# Reshaping a minibinder for a Rieske protein

The target is a Rieske (2Fe-2S) protein from the Terrabacteria group, or possibly one domain of it. Its binding site combines beta strands with neighbouring loops, and our binder brings 63 residues to it, with two helices joined by a loop.

Target sequence: MAGVRHRPASSTLVSVAVEYRVGPLDLIPERGGILAVAGDVEVGVFRLGGELRAYENRCRHQGGPVCTGEILGRYEAVLEPDGTIAGERVVDAEPRLVCPWHGWEYDLATGRCASDRRFSLKRYQVSVREGDVYVHV

Starting binder: QSEKILEAYHKYMRKVNHAAYVHFEIIEEGRVTSPEHIKKFMKGLDEKLDGFEKEFLEFLKEQ

Predicted starting complex, target first:
């Protein structure tokens, strides 16, 4: 089933994505992730709200290993009446993946770059079967 | 030696970009709109960035 790498010439067959087993589901903590190699790409697989997200480990800025970065809640500034920043508070419901190279931030839920909304991390479909996680490349 | 310098540079850049994103989001959300408040707001960002730069340059002196 998994591992079909080419499509038959006939259009009567359903195409099957190439599956790569990345590990047991139990290794992925809520608001955390693991790295795996899926064919020629490195993929980070994260758990958020009980659901899995899979992104290529390649920052859209300069290719840094974004999936090794910290997962932080979105910071909001607290302002003084005169507009200066008095402090920061954390919006925990909106976690961000932060590239360890230059700190580009990505919404963990969608992969969209918060630093430049024109970009997103490459996202892959993910599935769970018999307690194991698979990424479809 | 060079690995330590690169790591320190990455840490510096993360601080710079975090500060920038916090400030830009405030502007995008319209939470600071008067010219006087924007001036103070941008001065605050400049001061943070100067501090981060000084910290990194001091690290380099010790190498």
């Amino acid at each position: 089933m998994a591992g079909v790498r080419h499509r038959p010439a006939s259009s009567t067959l359903v195409s099957v994505a190439v599956e790569y087993r990345v590990g047991p589901l139990d290794l992925i903590p809520e608001r955390g992730g693991i790295l795996a190699v899926a064919g020629d790409v490195e993929v980070g697989v994260f758990r958020l709200g009980g659901e899995l997200r899979a992104y290529e480990n390649r920052c859209r800025h300069q290719g840094g290993p974004v999936c090794t970065g910290e997962i932080l809640g979105r910071y909001e500034a607290v302002l003084e009446p005169d507009g200066t920043i008095a402090g920061e508070r954390v919006v925990d419901a909106e976690p961000r993946l932060v590239c360890p190279w230059h700190g580009w931030e990505y919404d963990l839920a969608t992969g969209r770059c918060a630093s430049d909304r024109r970009f997103s991390l490459k996202r892959y479909q993910v599935s769970v079967r018999e307690g194991d996680v698979y990424v479809h490349v | 030696q060079s690995e330590k310098i690169l790591e320190a540079y990455h840490k510096y850049m993360r601080k710079v970009n975090h500060a920038a994103y916090v400030h830009f989001e405030i502007i995008e959300e319209g939470r600071v709109t008067s010219p006087e408040h924007i001036k103070k707001f941008m001065k605050g960002l400049d001061e943070k960035l100067d501090g981060f730069e000084k910290e990194f340059l001091e690290f380099l002196k010790e190498q």

On the target, the strands present charged residues such as Arg74, Glu88, Arg96 and Glu105 alongside Tyr75, Ala77 and Leu79. The loops contribute Asp82 to Ile85, Pro100 to His102, and Ala114, Ser115 and Arg117.

Every structure and binding outcome here is computed; none is measured. Each trial makes its swaps in the working design, the best binder so far, and is compared with it.

## Tyr9 to Phe and Lys40 to Leu

Suppose we swap Tyr9 to Phe and Lys40 to Leu. Is that a predicted upgrade for binding? No, a downgrade, and we keep the starting design.

Tyr9, in the first helix, only grazes the target's His102. Lys40, in the second, lies against the target's Asp82 and Thr84 and forms a salt bridge with Asp82. Leucine cannot pair with that charge, a plausible cost, but the variant has no reliable pose and either swap could be responsible.

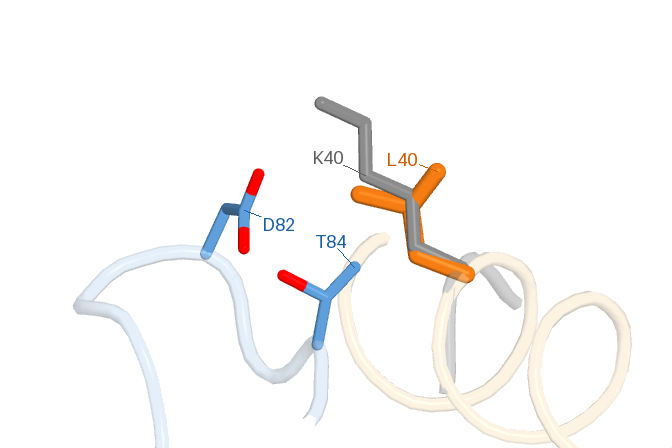
Lys40 to Leu near Asp82 and Thr84, with the old side chain gray, the new one orange and target residues blue. Throughout, dashed lines are the polar contacts of just the one model drawn; some don't hold up in repeat predictions, and the text doesn't count them.

## Glu36 to Lys and Phe41 to Val

Following Glu36 to Lys and Phe41 to Val, how does predicted binding compare? It is better, and both swaps enter the working design.

Both sit in the second helix. Position 36 makes no lasting target contact before or after. Phe41 rests on the target's Ile85, whereas the smaller valine just brushes Gly83. Elsewhere, the binder's Glu25 and Glu29 lose salt bridges to the target's Arg96 and Arg74, respectively, and Lys40 leaves Thr84. These losses do not explain the gain, and neither swap can claim it alone.

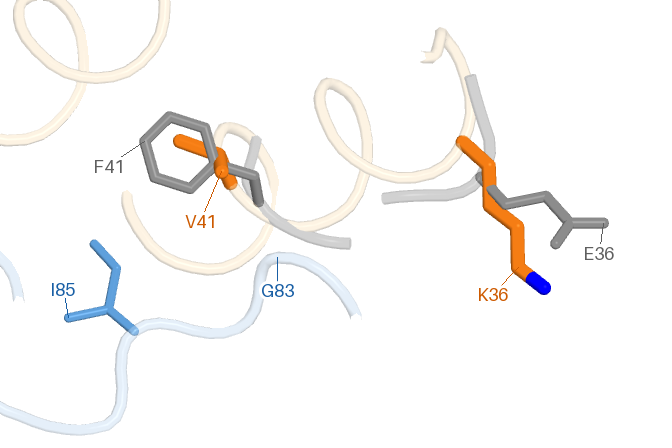
Phe41 to Val and Glu36 to Lys, with the target's Gly83 and Ile85.

## His10 to Met and Val32 to Met

Should we expect His10 to Met and Val32 to Met to let the binder engage more strongly? No, far less strongly, so both are dropped.

His10, in the first helix, packs against the target's Trp101, while Val32, in the connecting loop, lightly touches Leu79. The variant cannot be placed with confidence, and this trial alone cannot separate the swaps.

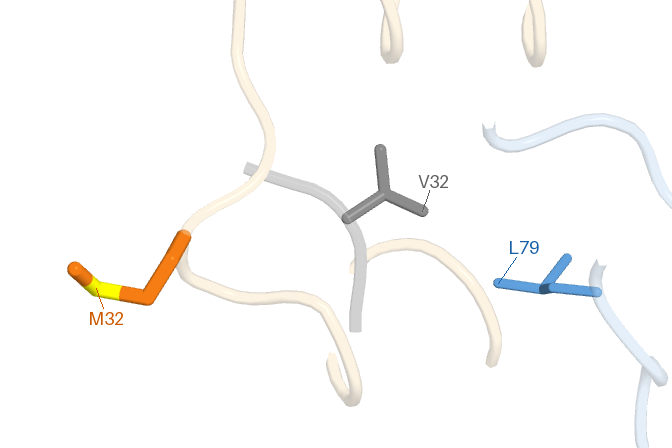
Val32 to Met beside the target's Leu79, laid onto the earlier design's pose.

## Asn17 to Met

Does the Asn17 to Met variant gain or lose predicted affinity? It loses a great deal, and Asn17 stays.

From the first helix, Asn17 hydrogen-bonds to the backbone of the target's His102. Methionine has no amide to do that job. No dependable pose emerges, suggesting that this bond helps locate the helix.

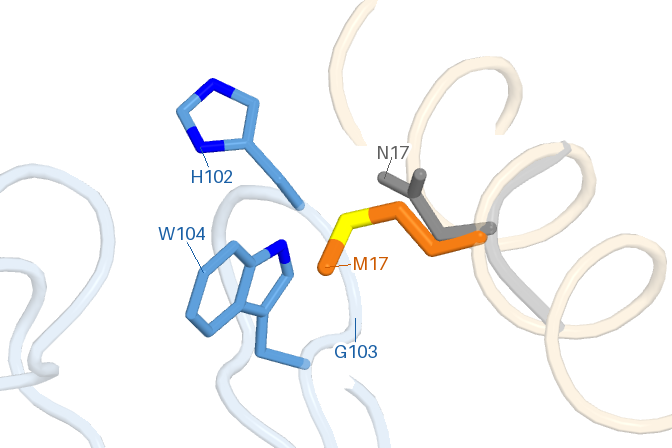
Asn17 to Met by the target's His102, Gly103 and Trp104, laid onto the earlier design's pose.

## His10 to Val

Say we swap His10 to Val. Is that an upgrade in modelled binding? No, a steep downgrade, which we discard.

Histidine offers the target's Trp101 a flat, aromatic ring. Valine is short and branched, and less comfortable in a helix. The variant's placement is uncertain, but losing the fit between the rings is a reasonable explanation.

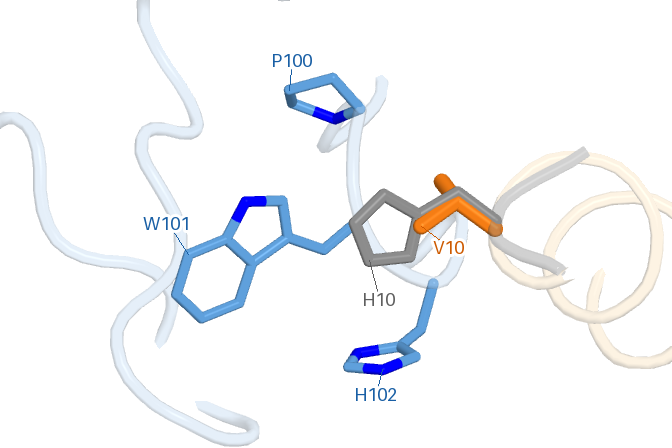
His10 to Val by the target's Pro100, Trp101 and His102, laid onto the earlier design's pose.

## Arg14 to Tyr

After Arg14 to Tyr, how does the binder compare in predicted binding? It binds much worse, so we retain Arg14.

This first-helix arginine lies along the target's Pro100, His102 and Gly103 and hydrogen-bonds to the Pro100 backbone. A rigid tyrosine ring probably cannot reproduce both its reach and its bonding, though there is no trustworthy pose to check.

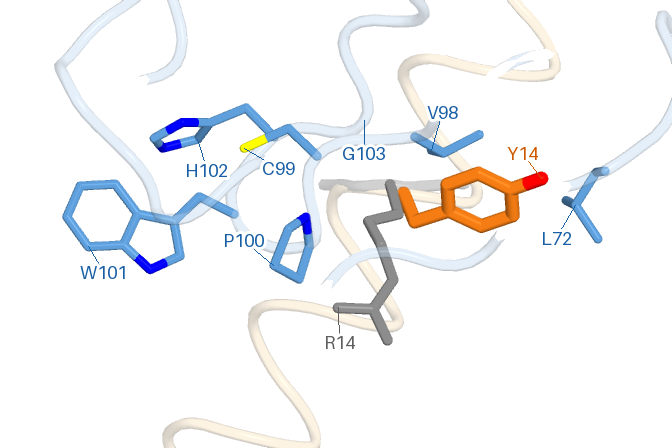
Arg14 to Tyr near the target's Pro100, Trp101, His102 and Gly103.

## His10 to Met

Will His10 to Met by itself strengthen the modelled interaction? No, it weakens it sharply, and the working design stands.

Again no clear pose replaces the contact with the target's Trp101. This swap is therefore enough to do harm without the one at Val32. Since both valine and methionine fall short, the position seems to need more than a greasy side chain.

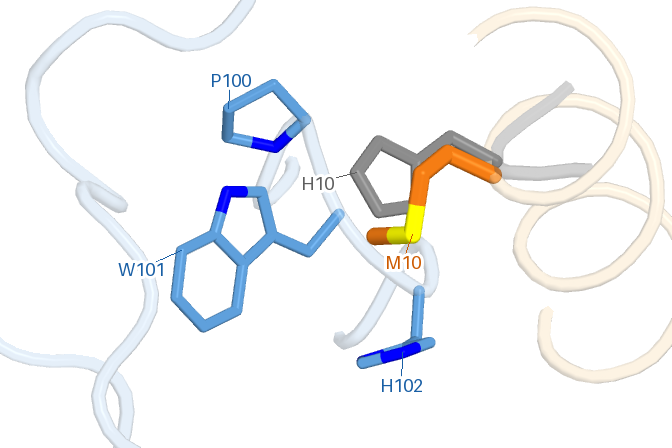
His10 to Met by the target's Pro100, Trp101 and His102, laid onto the earlier design's pose.

## Lys40 to Phe

Is Lys40 to Phe expected to gain or lose affinity? It loses heavily and is set aside.

Lys40 packs against the target's Asp82 and pairs with its negative charge. Phenylalanine offers only a nonpolar ring, and the binder finds no convincing pose. Like the earlier leucine variant, this suggests that the acidic loop prefers a positive partner.

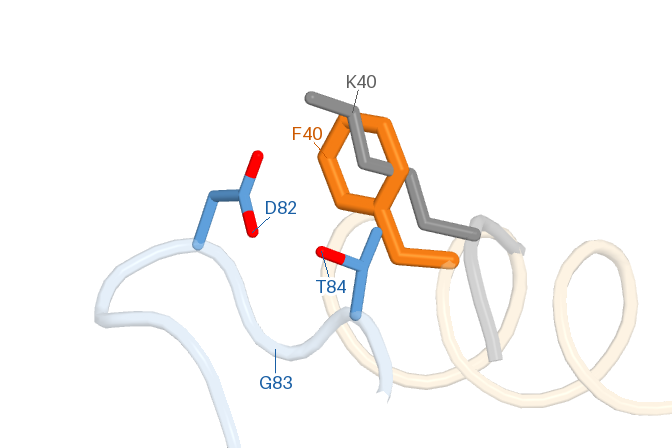
Lys40 to Phe near the target's Asp82, Gly83 and Thr84.

## Ile26 to Met and Glu29 to Asp

Suppose we make Ile26 to Met and Glu29 to Asp together. Is that a predicted upgrade? No, a large downgrade, and neither is kept.

Both lie late in the first helix. Ile26 sits against the target's nonpolar Ala77, Leu79 and Ile85, while Glu29 currently has no stable partner. The longer methionine might crowd that patch, but with paired swaps and no reliable pose, this remains a guess.

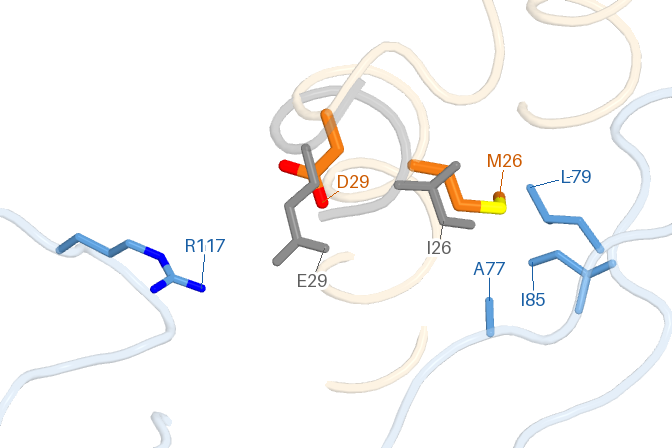
Ile26 to Met and Glu29 to Asp, with the target's Ala77, Leu79, Ile85 and Arg117.

## Tyr21 to Arg

Following Tyr21 to Arg, how does computed binding compare? It is far better, and Arg21 joins the working design.

Tyr21, in the first helix, hydrogen-bonds to the target's Arg96 and packs against Arg96 and Ala114. Arginine keeps the Ala114 contact, hydrogen-bonds to the Tyr75 backbone, and lies against Glu105 in a salt bridge. Its long, positive side chain appears to suit this polar patch well enough to outweigh the nearby like charge of Arg96. Meanwhile, the binder's His37 loses contact with the target's Gly83.

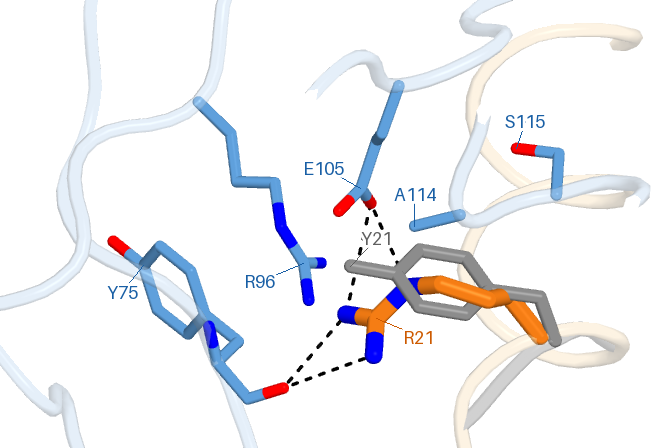
Tyr21 to Arg among the target's Tyr75, Arg96, Glu105, Ala114 and Ser115.

## Asn17 to Met alongside Arg21

With Arg21 present, is Asn17 to Met predicted to engage the target more strongly? No, far less strongly, so asparagine remains.

This time we can inspect a pose. Methionine packs against the target's Gly103 and Trp104 but gives up the hydrogen bond to the His102 backbone, and the binder's Arg21 slips off Ala114. The new packing seems a poor trade.

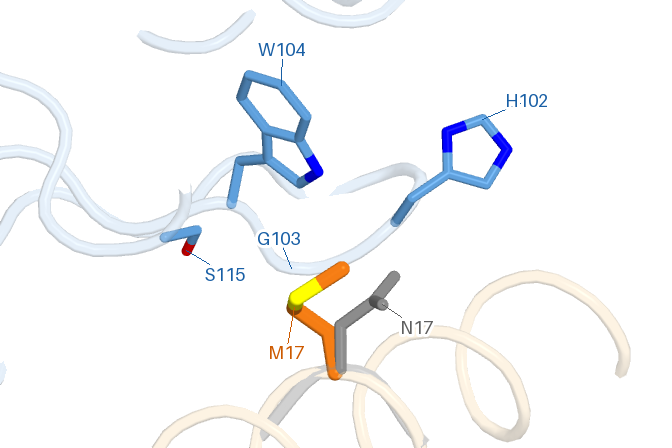
Asn17 to Met near the target's His102, Gly103, Trp104 and Ser115.

## Arg21 to Phe and Val32 to Leu

Do Arg21 to Phe and Val32 to Leu together gain or lose modelled affinity? They lose a lot, and we keep neither.

Phenylalanine can supply neither the salt bridge to the target's Glu105 nor the hydrogen bond to Tyr75. That is the likelier cause, since Val32 only skims the target's Leu79, but the pose is unresolved and leucine may contribute.

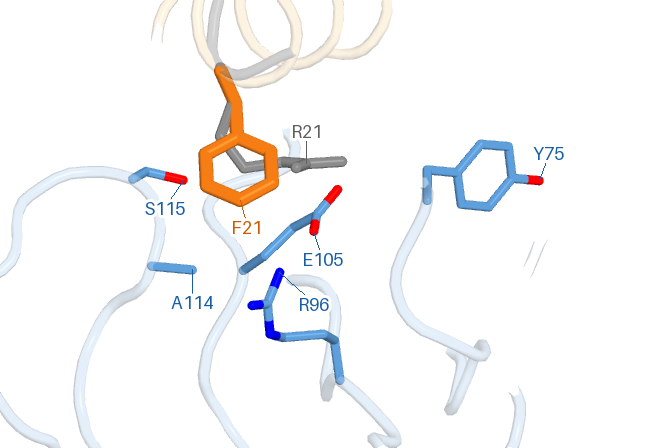
Arg21 to Phe among the target's Tyr75, Arg96, Glu105, Ala114 and Ser115.

## Arg21 to His and Glu25 to His

Imagine swapping Arg21 to His and Glu25 to His. Would the prediction be an upgrade? No, a major downgrade, and both are rejected.

In the working design, Arg21 pairs with the target's Glu105, and Glu25, one helical turn along, pairs with Arg74. Histidine is shorter than arginine and mostly uncharged, so it is unlikely to sustain either salt bridge. No firm pose emerges, and we cannot apportion the loss.

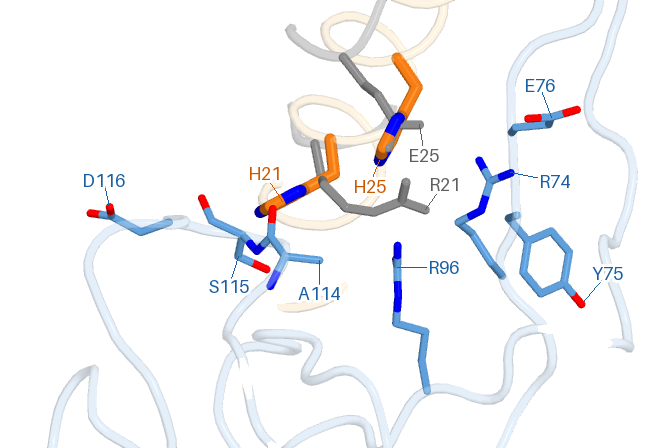
Arg21 to His and Glu25 to His near the target's Arg74, Tyr75, Arg96 and Ala114, laid onto the earlier design's pose.

## Ile26 to Ala

After Ile26 to Ala, how does predicted binding compare? It is better, and we carry Ala26 forward.

Isoleucine's packing against the target's Ala77, Leu79 and Ile85 shrinks to a light touch on Ala77. Elsewhere, the binder's Asn17 gains contact with Gly103 and its Glu28 forms a salt bridge with Arg117, although Arg21 also nears that positive charge and Arg14 leaves His102. Perhaps a small, helix-friendly residue lets the helix settle differently, which would also fit the result with bulkier methionine.

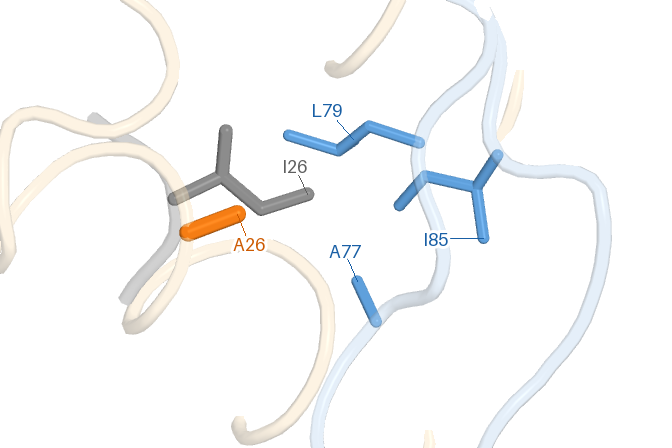
Ile26 to Ala beside the target's Ala77, Leu79 and Ile85.

## Asn17 to Met and His37 to Met

Will Asn17 to Met and His37 to Met give stronger computed binding? No, weaker, and the working design is unchanged.

Met17 touches the target's Gly103 and Trp104 but forfeits the His102 hydrogen bond. In the second helix, His37 rests on Asp82 and Gly83, whereas methionine keeps only Gly83. The binder's Lys40 trades its hydrogen bond to the Asp82 backbone for packing, and Arg21 moves away from Arg117. Either swap could contribute.

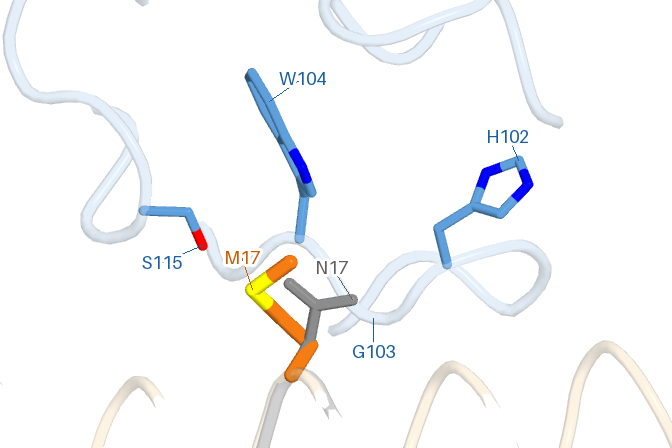
Asn17 to Met with the target's His102, Gly103, Trp104 and Ser115.

## Glu29 to Asp

Does Glu29 to Asp alone gain or lose predicted affinity? Neither; affinity is about the same, and Glu29 stays.

Glu29 now forms a salt bridge with the target's Arg74, close to the like-charged Glu76. The shorter aspartate keeps the bridge and avoids Glu76, with no clear benefit. Either acid seems to serve, which casts suspicion on Met26 in the earlier pair, though the background differs.

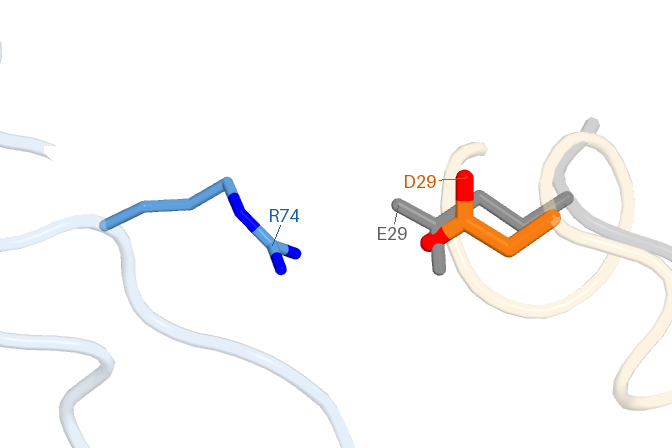
Glu29 to Asp beside the target's Arg74.

## Asn17 to Met alongside Ala26

Suppose we swap only Asn17 to Met, now with Ala26 present. Is that a predicted upgrade? No, a downgrade, so we keep Asn17.

Methionine again lies against the target's Gly103 and Trp104 without bonding to His102. The binder's Arg21 shifts too, giving up its Ala114 hydrogen bond and Ser115 packing as it moves from Arg117 toward Arg96. It regains the Tyr75 hydrogen bond and Glu105 salt bridge, but these apparently do not compensate.

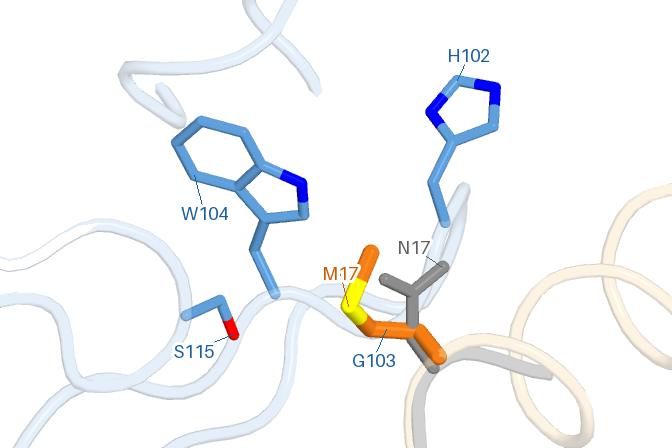
Asn17 to Met beside the target's His102, Gly103, Trp104 and Ser115.

## What this target wants from a binder

The best design carries Tyr21 to Arg, Ile26 to Ala, Glu36 to Lys and Phe41 to Val. It is predicted to bind far better than the start, with a confidently modelled interface.

Final binder: QSEKILEAYHKYMRKVNHAARVHFEAIEEGRVTSPKHIKKVMKGLDEKLDGFEKEFLEFLKEQ

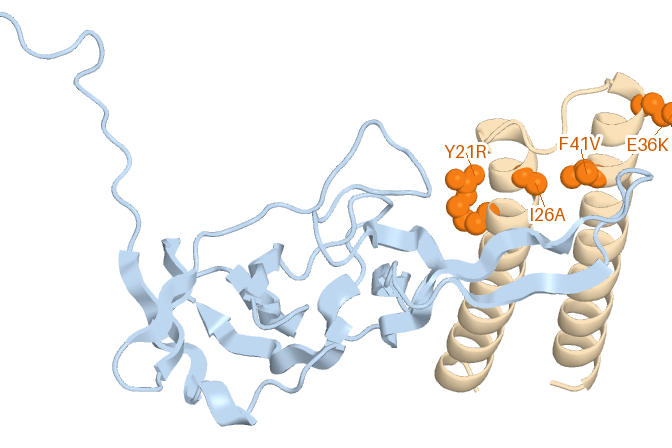
The whole final complex, with the target pale blue, the binder pale orange and side chains that differ from the start as orange spheres.

The predictions favor a first helix that fits the target's Pro100 to Gly103 stretch closely: a histidine ring at 10 against Trp101, and Arg14 and Asn17 hydrogen-bonding to the backbone. At 21 they favor arginine, which ends up against the target's Glu105, Ala114 and Ser115, bonded to the Ala114 backbone. Its Glu105 salt bridge comes and goes, so reach and hydrogen bonding may matter as much as charge.

Farther along, the favored design has a small residue at 26, acids at 25, 28 and 29 facing the target's Arg74, Arg96 and Arg117, and a positive Lys40 at Asp82. Lys36 and Val41 are supported only as a pair. The binder's Met13, His18, Val22, His23 and Arg31 also make contacts but remain untested.

Above all, the predictions argue against trading fitted polar side chains for nonpolar bulk, as at 10, 17 and 40, or replacing Arg14 with tyrosine. On this target, more packing need not mean better predicted binding.